# Reading the interface of a minibinder against Gp157

The target is Gp157, with this sequence: MTVKNIRFINGENVIADVVEETEDTITLQDSIVAMPVSEDGVQIGFAPWAPLQDPDIDDLTVAKHHVMYITKPSPSLEEQFNKMFNRIQVQSKKIIMP

The starting binder is: SRDRRELVRAVFPELRADPRAFAAAVELPDGGGVARAELFRVWDLREKRVTAVHLRLSDRRGREVFARRLPGTELDDEMLEALLRAVDESQ

Predicted structure:
Amino acid sequence: MTVKNIRFINGENVIADVVEETEDTITLQDSIVAMPVSEDGVQIGFAPWAPLQDPDIDDLTVAKHHVMYITKPSPSLEEQFNKMFNRIQVQSKKIIMP
Amino acid sequence: SRDRRELVRAVFPELRADPRAFAAAVELPDGGGVARAELFRVWDLREKRVTAVHLRLSDRRGREVFARRLPGTELDDEMLEALLRAVDESQ
């Protein structure tokens, strides 16, 4: 699970879980776009970035040449993202026998 | 207009129903000059939390016809009435 802030060359800032990266692409899940709603840019609304995607499909693959940079969101913003998508951190490496 | 109030009354419960959601949207196909409402919980980059609610109304072509941001985090009856007053004052 790798939550990132992705700035695209069209000027959009997207928060998403980056689930795969190849030489030429990145694959995202749960992408939301930041929309400044105040003139100073401090107050941000978020909306679905790909609202027309088939809701049964999780993956959204984008070409890296559209990406300006990828950074880590603040810990508090990452926490809110995880709450929004109901993400449960699973310790898949340790299974307790019934 | 009546359409603006109707849009607010339709979108408000959609966002209220999911306290984890950042946004909700509704459309009214029979609306006059206003056909869509979006309601957002607003993240503040300095306070690093949700601090406000933002209403955006648009026409059928997606052009914004009204927007208002109100402080507060609770989607209670007081917030609903404040949003309704805001759209009433815009007409």

Every structure and every effect on binding described here is a computer prediction, not a measurement.

## The paired strand and nearby loops

The first design carries L45P, which the calculation strongly disfavors. The binder's Leu45, in a loop just after strand 2, rests against target Val42 and Ile44 and forms a backbone hydrogen bond with that valine. With proline, no reliable pose emerges. Proline lacks an amide hydrogen and restricts the backbone, so it probably disrupts this pairing.

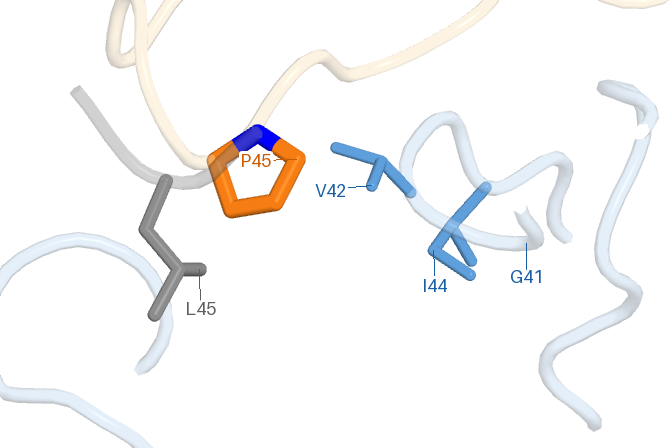
L45P beside target Gly41, Val42 and Ile44, with the old side chain gray, the new one orange and target residues blue. Dashes in these pictures mark polar contacts in a single prediction; the text counts only contacts that most of the models share.

F22M, in another binder loop, is favored and is carried forward. Phe22 lies against target Ile32, Phe46, Gln80 and Met84, whereas methionine keeps only Phe46 and Met84. A flexible hydrophobic chain may settle into this largely nonpolar patch more easily than a rigid ring, despite touching less of it.

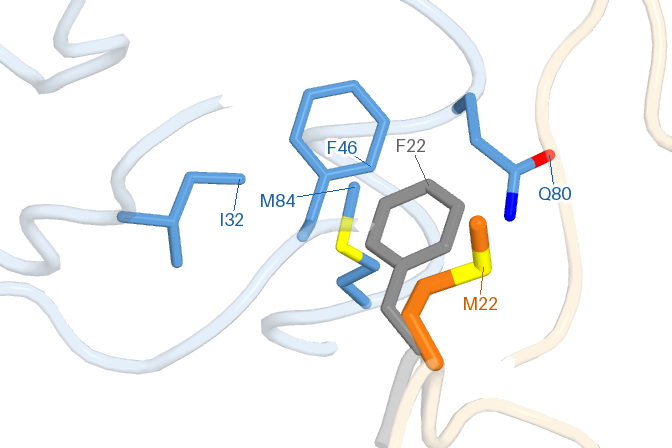
F22M among target Ile32, Phe46, Gln80 and Met84.

On the binder's strand 2, D44I is heavily disfavored relative to the best design so far. Asp44 hydrogen-bonds to target Gln43, while the isoleucine design cannot be placed with confidence. A branched, nonpolar side chain may be a poor neighbor for that amide.

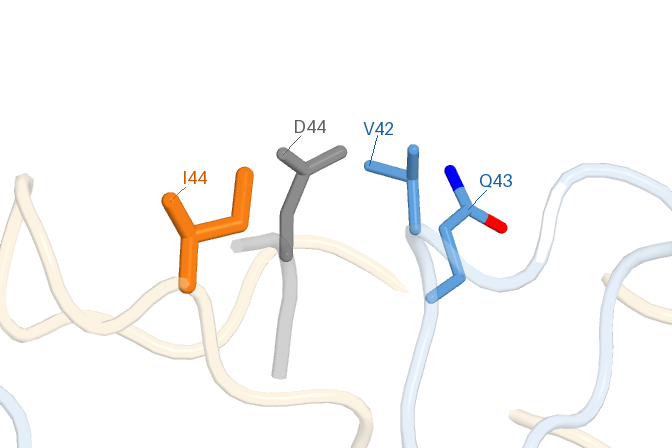
D44I overlaid on the earlier pose, near target Val42 and Gln43.

D44N leaves the calculation essentially indifferent, so Asp44 stays. Asparagine gives up the hydrogen bond and only grazes target Val42 and Gln43. The bond itself therefore seems dispensable, provided the residue remains small and polar.

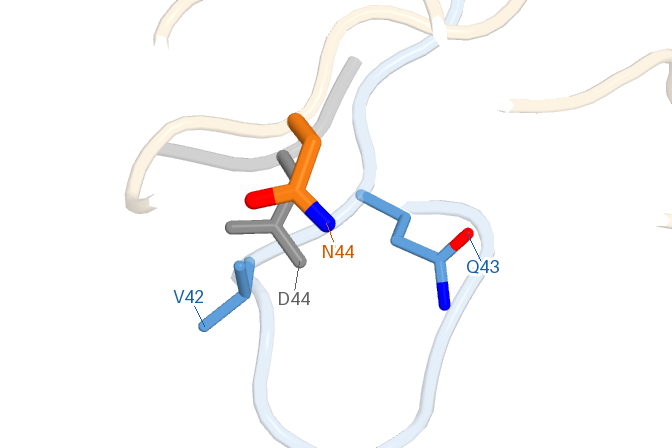
D44N next to target Val42 and Gln43.

The calculation strongly favors R20D, which joins Met22 in the best design so far. This binder loop position touches Lys83, on a target helix, both before and after the substitution. Removing a positive charge beside the lysine plausibly relieves repulsion, although no salt bridge appears with aspartate.

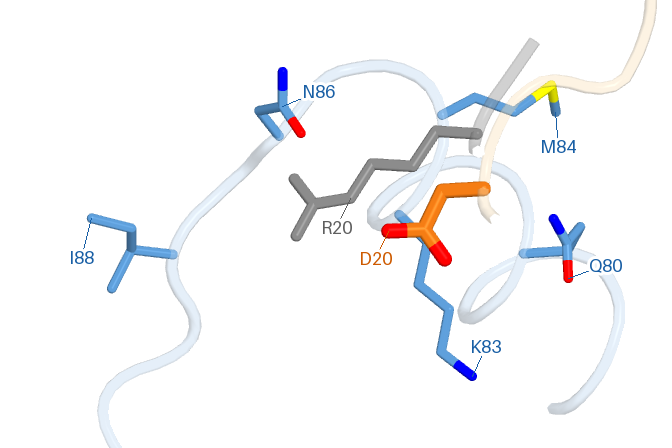
R20D with target Gln80, Lys83, Met84 and Asn86.

Following this with D20F makes little difference, and Asp20 is retained. Phenylalanine also leans on target Lys83. Since a neutral ring does about as well as a carboxylate, the earlier gain probably owes more to losing arginine than to adding negative charge.

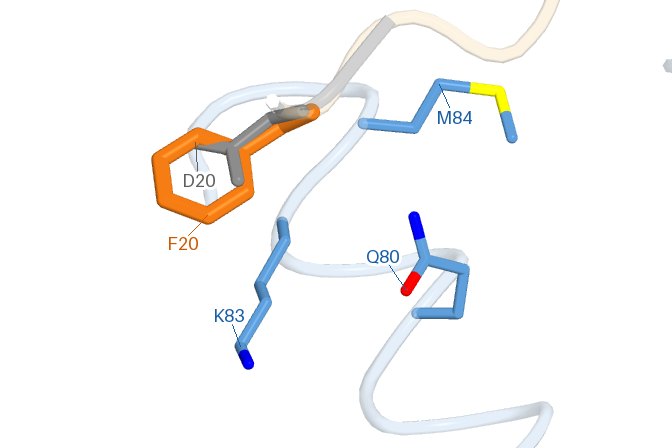
D20F near target Gln80, Lys83 and Met84.

## Strand 2 and its neighbors

D44W is disfavored by a wide margin. In place of the complex in which binder Asp44 bonds to target Gln43, the calculation finds no dependable arrangement. Taken with the isoleucine and asparagine designs, this suggests that bulky hydrophobic residues do not suit the position.

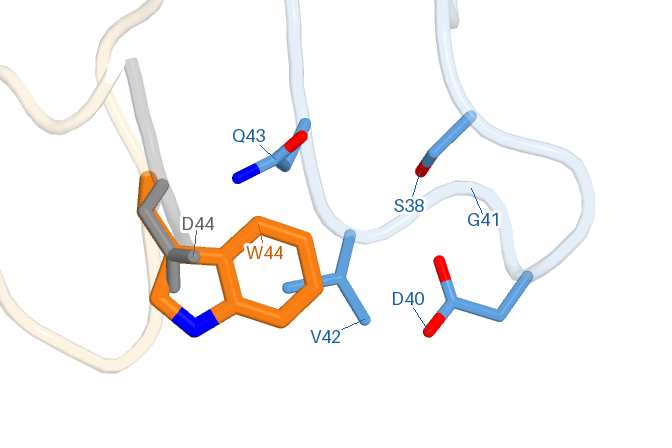
D44W overlaid on the earlier pose, near target Ser38, Asp40, Val42 and Gln43.

On the binder's strand 4, R69T comes out about even and is not adopted. Arg69 hydrogen-bonds to target Gln43 and the backbone of Val37, and lies against Ser38 and Gln43. The much shorter threonine scarcely reaches Val37 and Gln43. Such polar contacts may bring little net benefit, because water can satisfy the same groups.

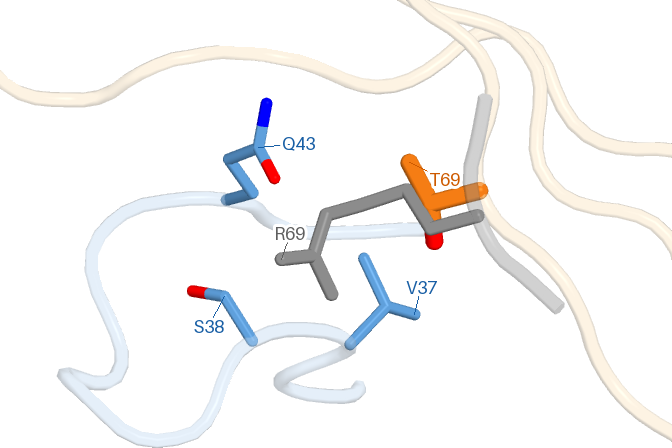
R69T beside target Val37, Ser38 and Gln43.

The V42S design is strongly disfavored. The binder's Val42 sits against target Val37 and Gln43; serine instead hydrogen-bonds to Gln43, and the pose shifts. Binder Trp43 gains contact with target Ile44, while binder Arg69 loses its hydrogen bonds and its contact with target Ser38. Since Arg69 is replaceable, the loss of valine's nonpolar packing is the likelier cause.

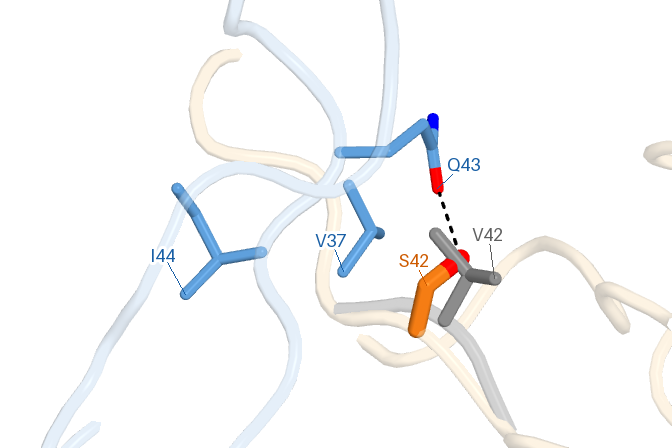
V42S with target Val37, Gln43 and Ile44, the old binder overlaid on the new pose.

Next door, W43M is also sharply disfavored. Binder Trp43 pairs its backbone with target Ile44 and spreads its ring across Phe46 and the helical residues Ser76, Leu77 and Gln80. The methionine design yields no trustworthy pose. Tryptophan's broad indole probably anchors the binder by engaging the target's strand and helix together.

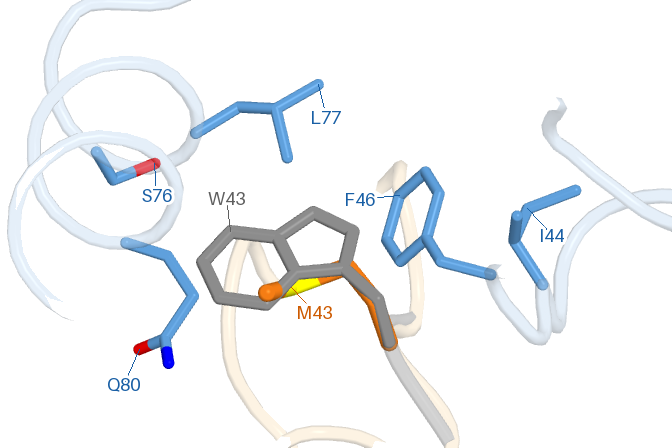
W43M overlaid on the earlier pose, among target Ile44, Phe46, Ser76, Leu77 and Gln80.

L45P, now tried alongside Asp20 and Met22, is again strongly disfavored. Binder Leu45 still supplies its backbone bond to target Val42 and its packing against Val42 and Ile44, and proline again leaves the pose uncertain. The gains elsewhere apparently cannot compensate.

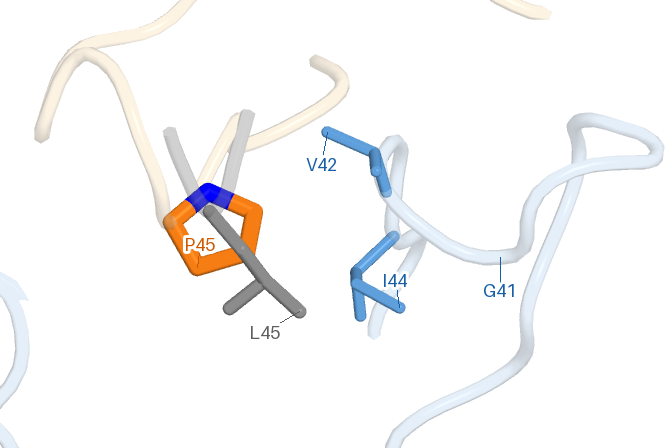
L45P overlaid on the earlier pose, beside target Gly41, Val42 and Ile44.

The calculation disfavors R46K, though less severely. In this binder loop, arginine and lysine both touch target Val42, and both carry a positive charge. The contacts do not explain the difference.

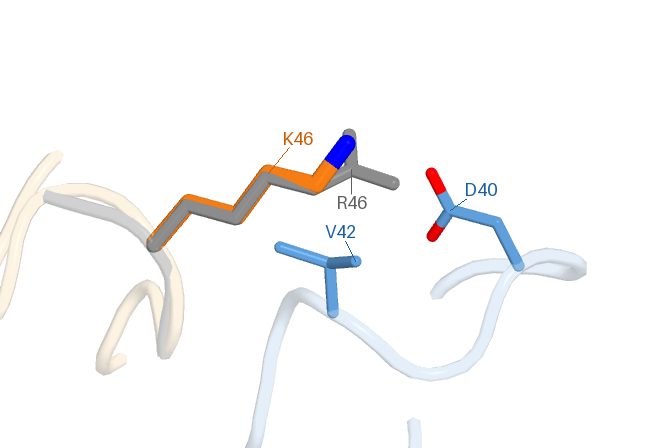
R46K near target Asp40 and Val42.

V42R is heavily disfavored. Where binder Val42 fits against target Val37 and Gln43, arginine introduces a long, charged chain, and no convincing pose results. Together with serine, it points to a need for a compact nonpolar residue here.

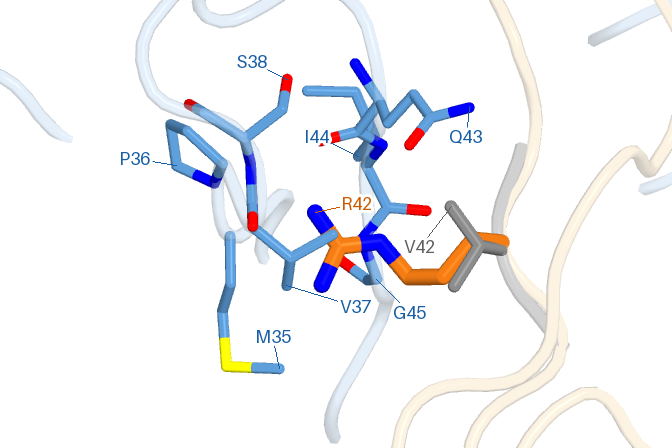
V42R overlaid on the earlier pose, with target Met35, Val37, Gln43 and Gly45.

## The surface around target Phe46

A23H, on the binder's strand 1, is favored and becomes part of the best design so far. Alanine only brushes target Phe46, whereas histidine reaches Ala47 and Pro48. Binder Phe40 also gains contact with target Gly45. The imidazole ring seems to extend the interface over surface that a methyl group cannot cover.

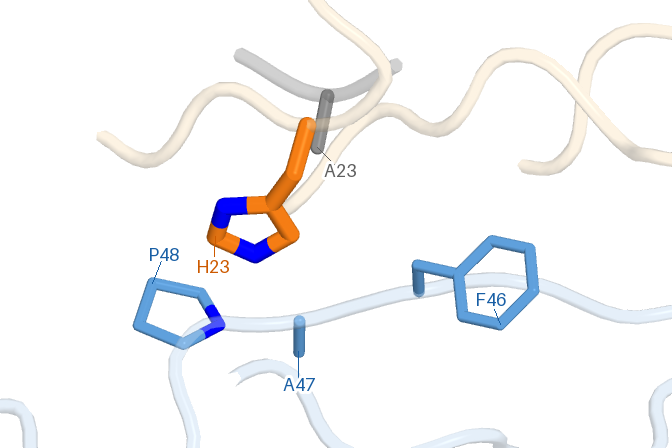
A23H beside target Phe46, Ala47 and Pro48.

With M22Q, the design is strongly disfavored. Binder Met22 at this stage touches target Phe46, Gln80 and Met84; glutamine keeps Met84 and hydrogen-bonds to Gln80, but leaves Phe46. Elsewhere, binder Asp20 loses target Lys83, and binder Trp43 loses target Ser76 and Leu77. In exchange, binder Leu45 meets target Leu77, and binder Arg46 forms a salt bridge with target Asp40. Because glutamine and methionine are similar in size, polarity in a hydrophobic patch is the probable problem.

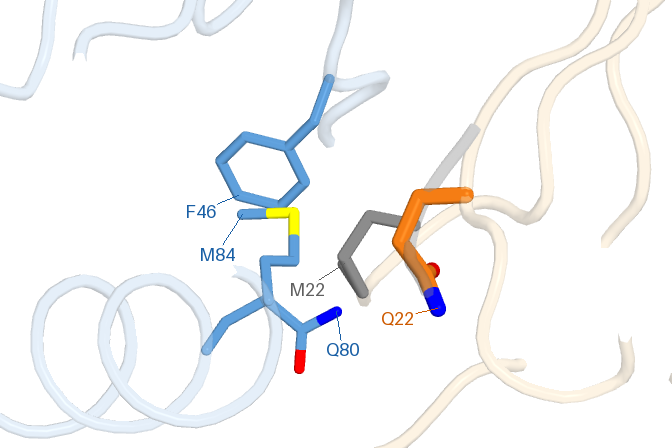
M22Q among target Phe46, Gln80 and Met84.

Repeated with His23 present, W43M is plainly disfavored, though less than before. This time there is a pose to inspect: methionine preserves the backbone bond to target Ile44 and contacts Phe46, Ser76 and Leu77, but not Gln80. Binder Asp44 also trades its hydrogen bond to target Gln43 for simple packing. A slender chain appears to replace the indole only in part.

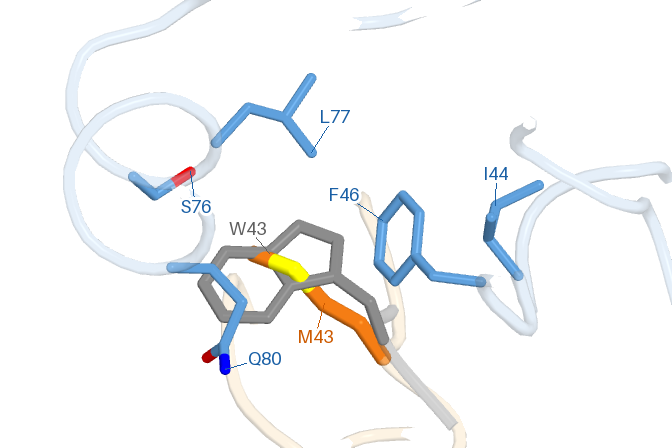
W43M with target Ile44, Phe46, Ser76, Leu77 and Gln80.

F40Y, on the binder's strand 2, is neither favored nor disfavored, so Phe40 remains. Both rings cover target Met35, Gly45 and Phe46, although tyrosine loses Ala47. The shared aromatic ring probably does the work, with little to gain from a hydroxyl.

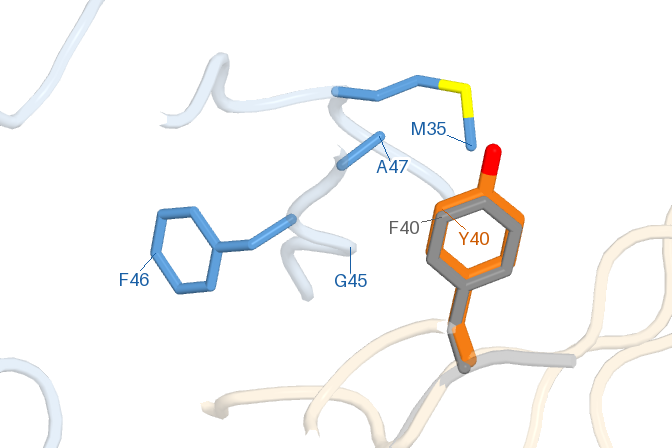
F40Y against target Met35, Gly45, Phe46 and Ala47.

## The whole interface

The best design overall combines R20D, F22M and A23H. The calculation strongly favors it over the start and models its interface with confidence.

Its sequence is: SRDRRELVRAVFPELRADPDAMHAAVELPDGGGVARAELFRVWDLREKRVTAVHLRLSDRRGREVFARRLPGTELDDEMLEALLRAVDESQ

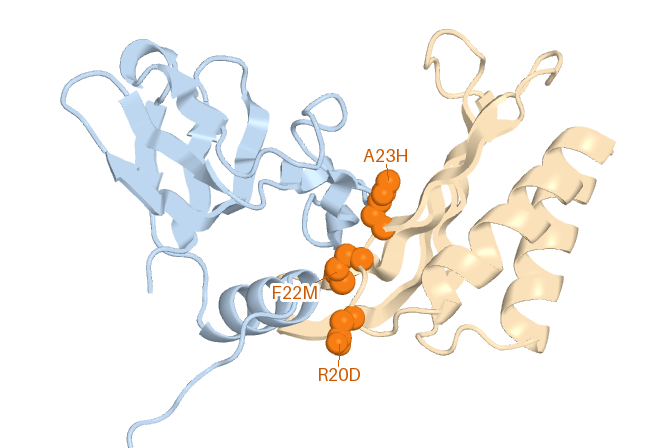
The final complex, with the target pale blue, the binder pale orange and the side chains that differ from the start as orange spheres.

The predictions favor a binder whose residues 43 and 45 pair, backbone to backbone, with target Ile44 and Val42. Along that stretch of the binder, they prefer compact, nonpolar Val42, the broad ring of Trp43, a small polar residue at 44, leucine at 45 and arginine over lysine at 46. Either phenylalanine or tyrosine serves at 40. Around target Phe46, they favor flexible, hydrophobic methionine at binder position 22 and histidine at 23. Binder position 20 accepts aspartate or phenylalanine, and Arg69 appears less important than its contacts suggest.

The binder residues to avoid, by these predictions, are proline at 45, serine or arginine at 42, methionine at 43, bulky hydrophobic side chains at 44, polar glutamine at 22, and positively charged arginine at 20, beside target Lys83.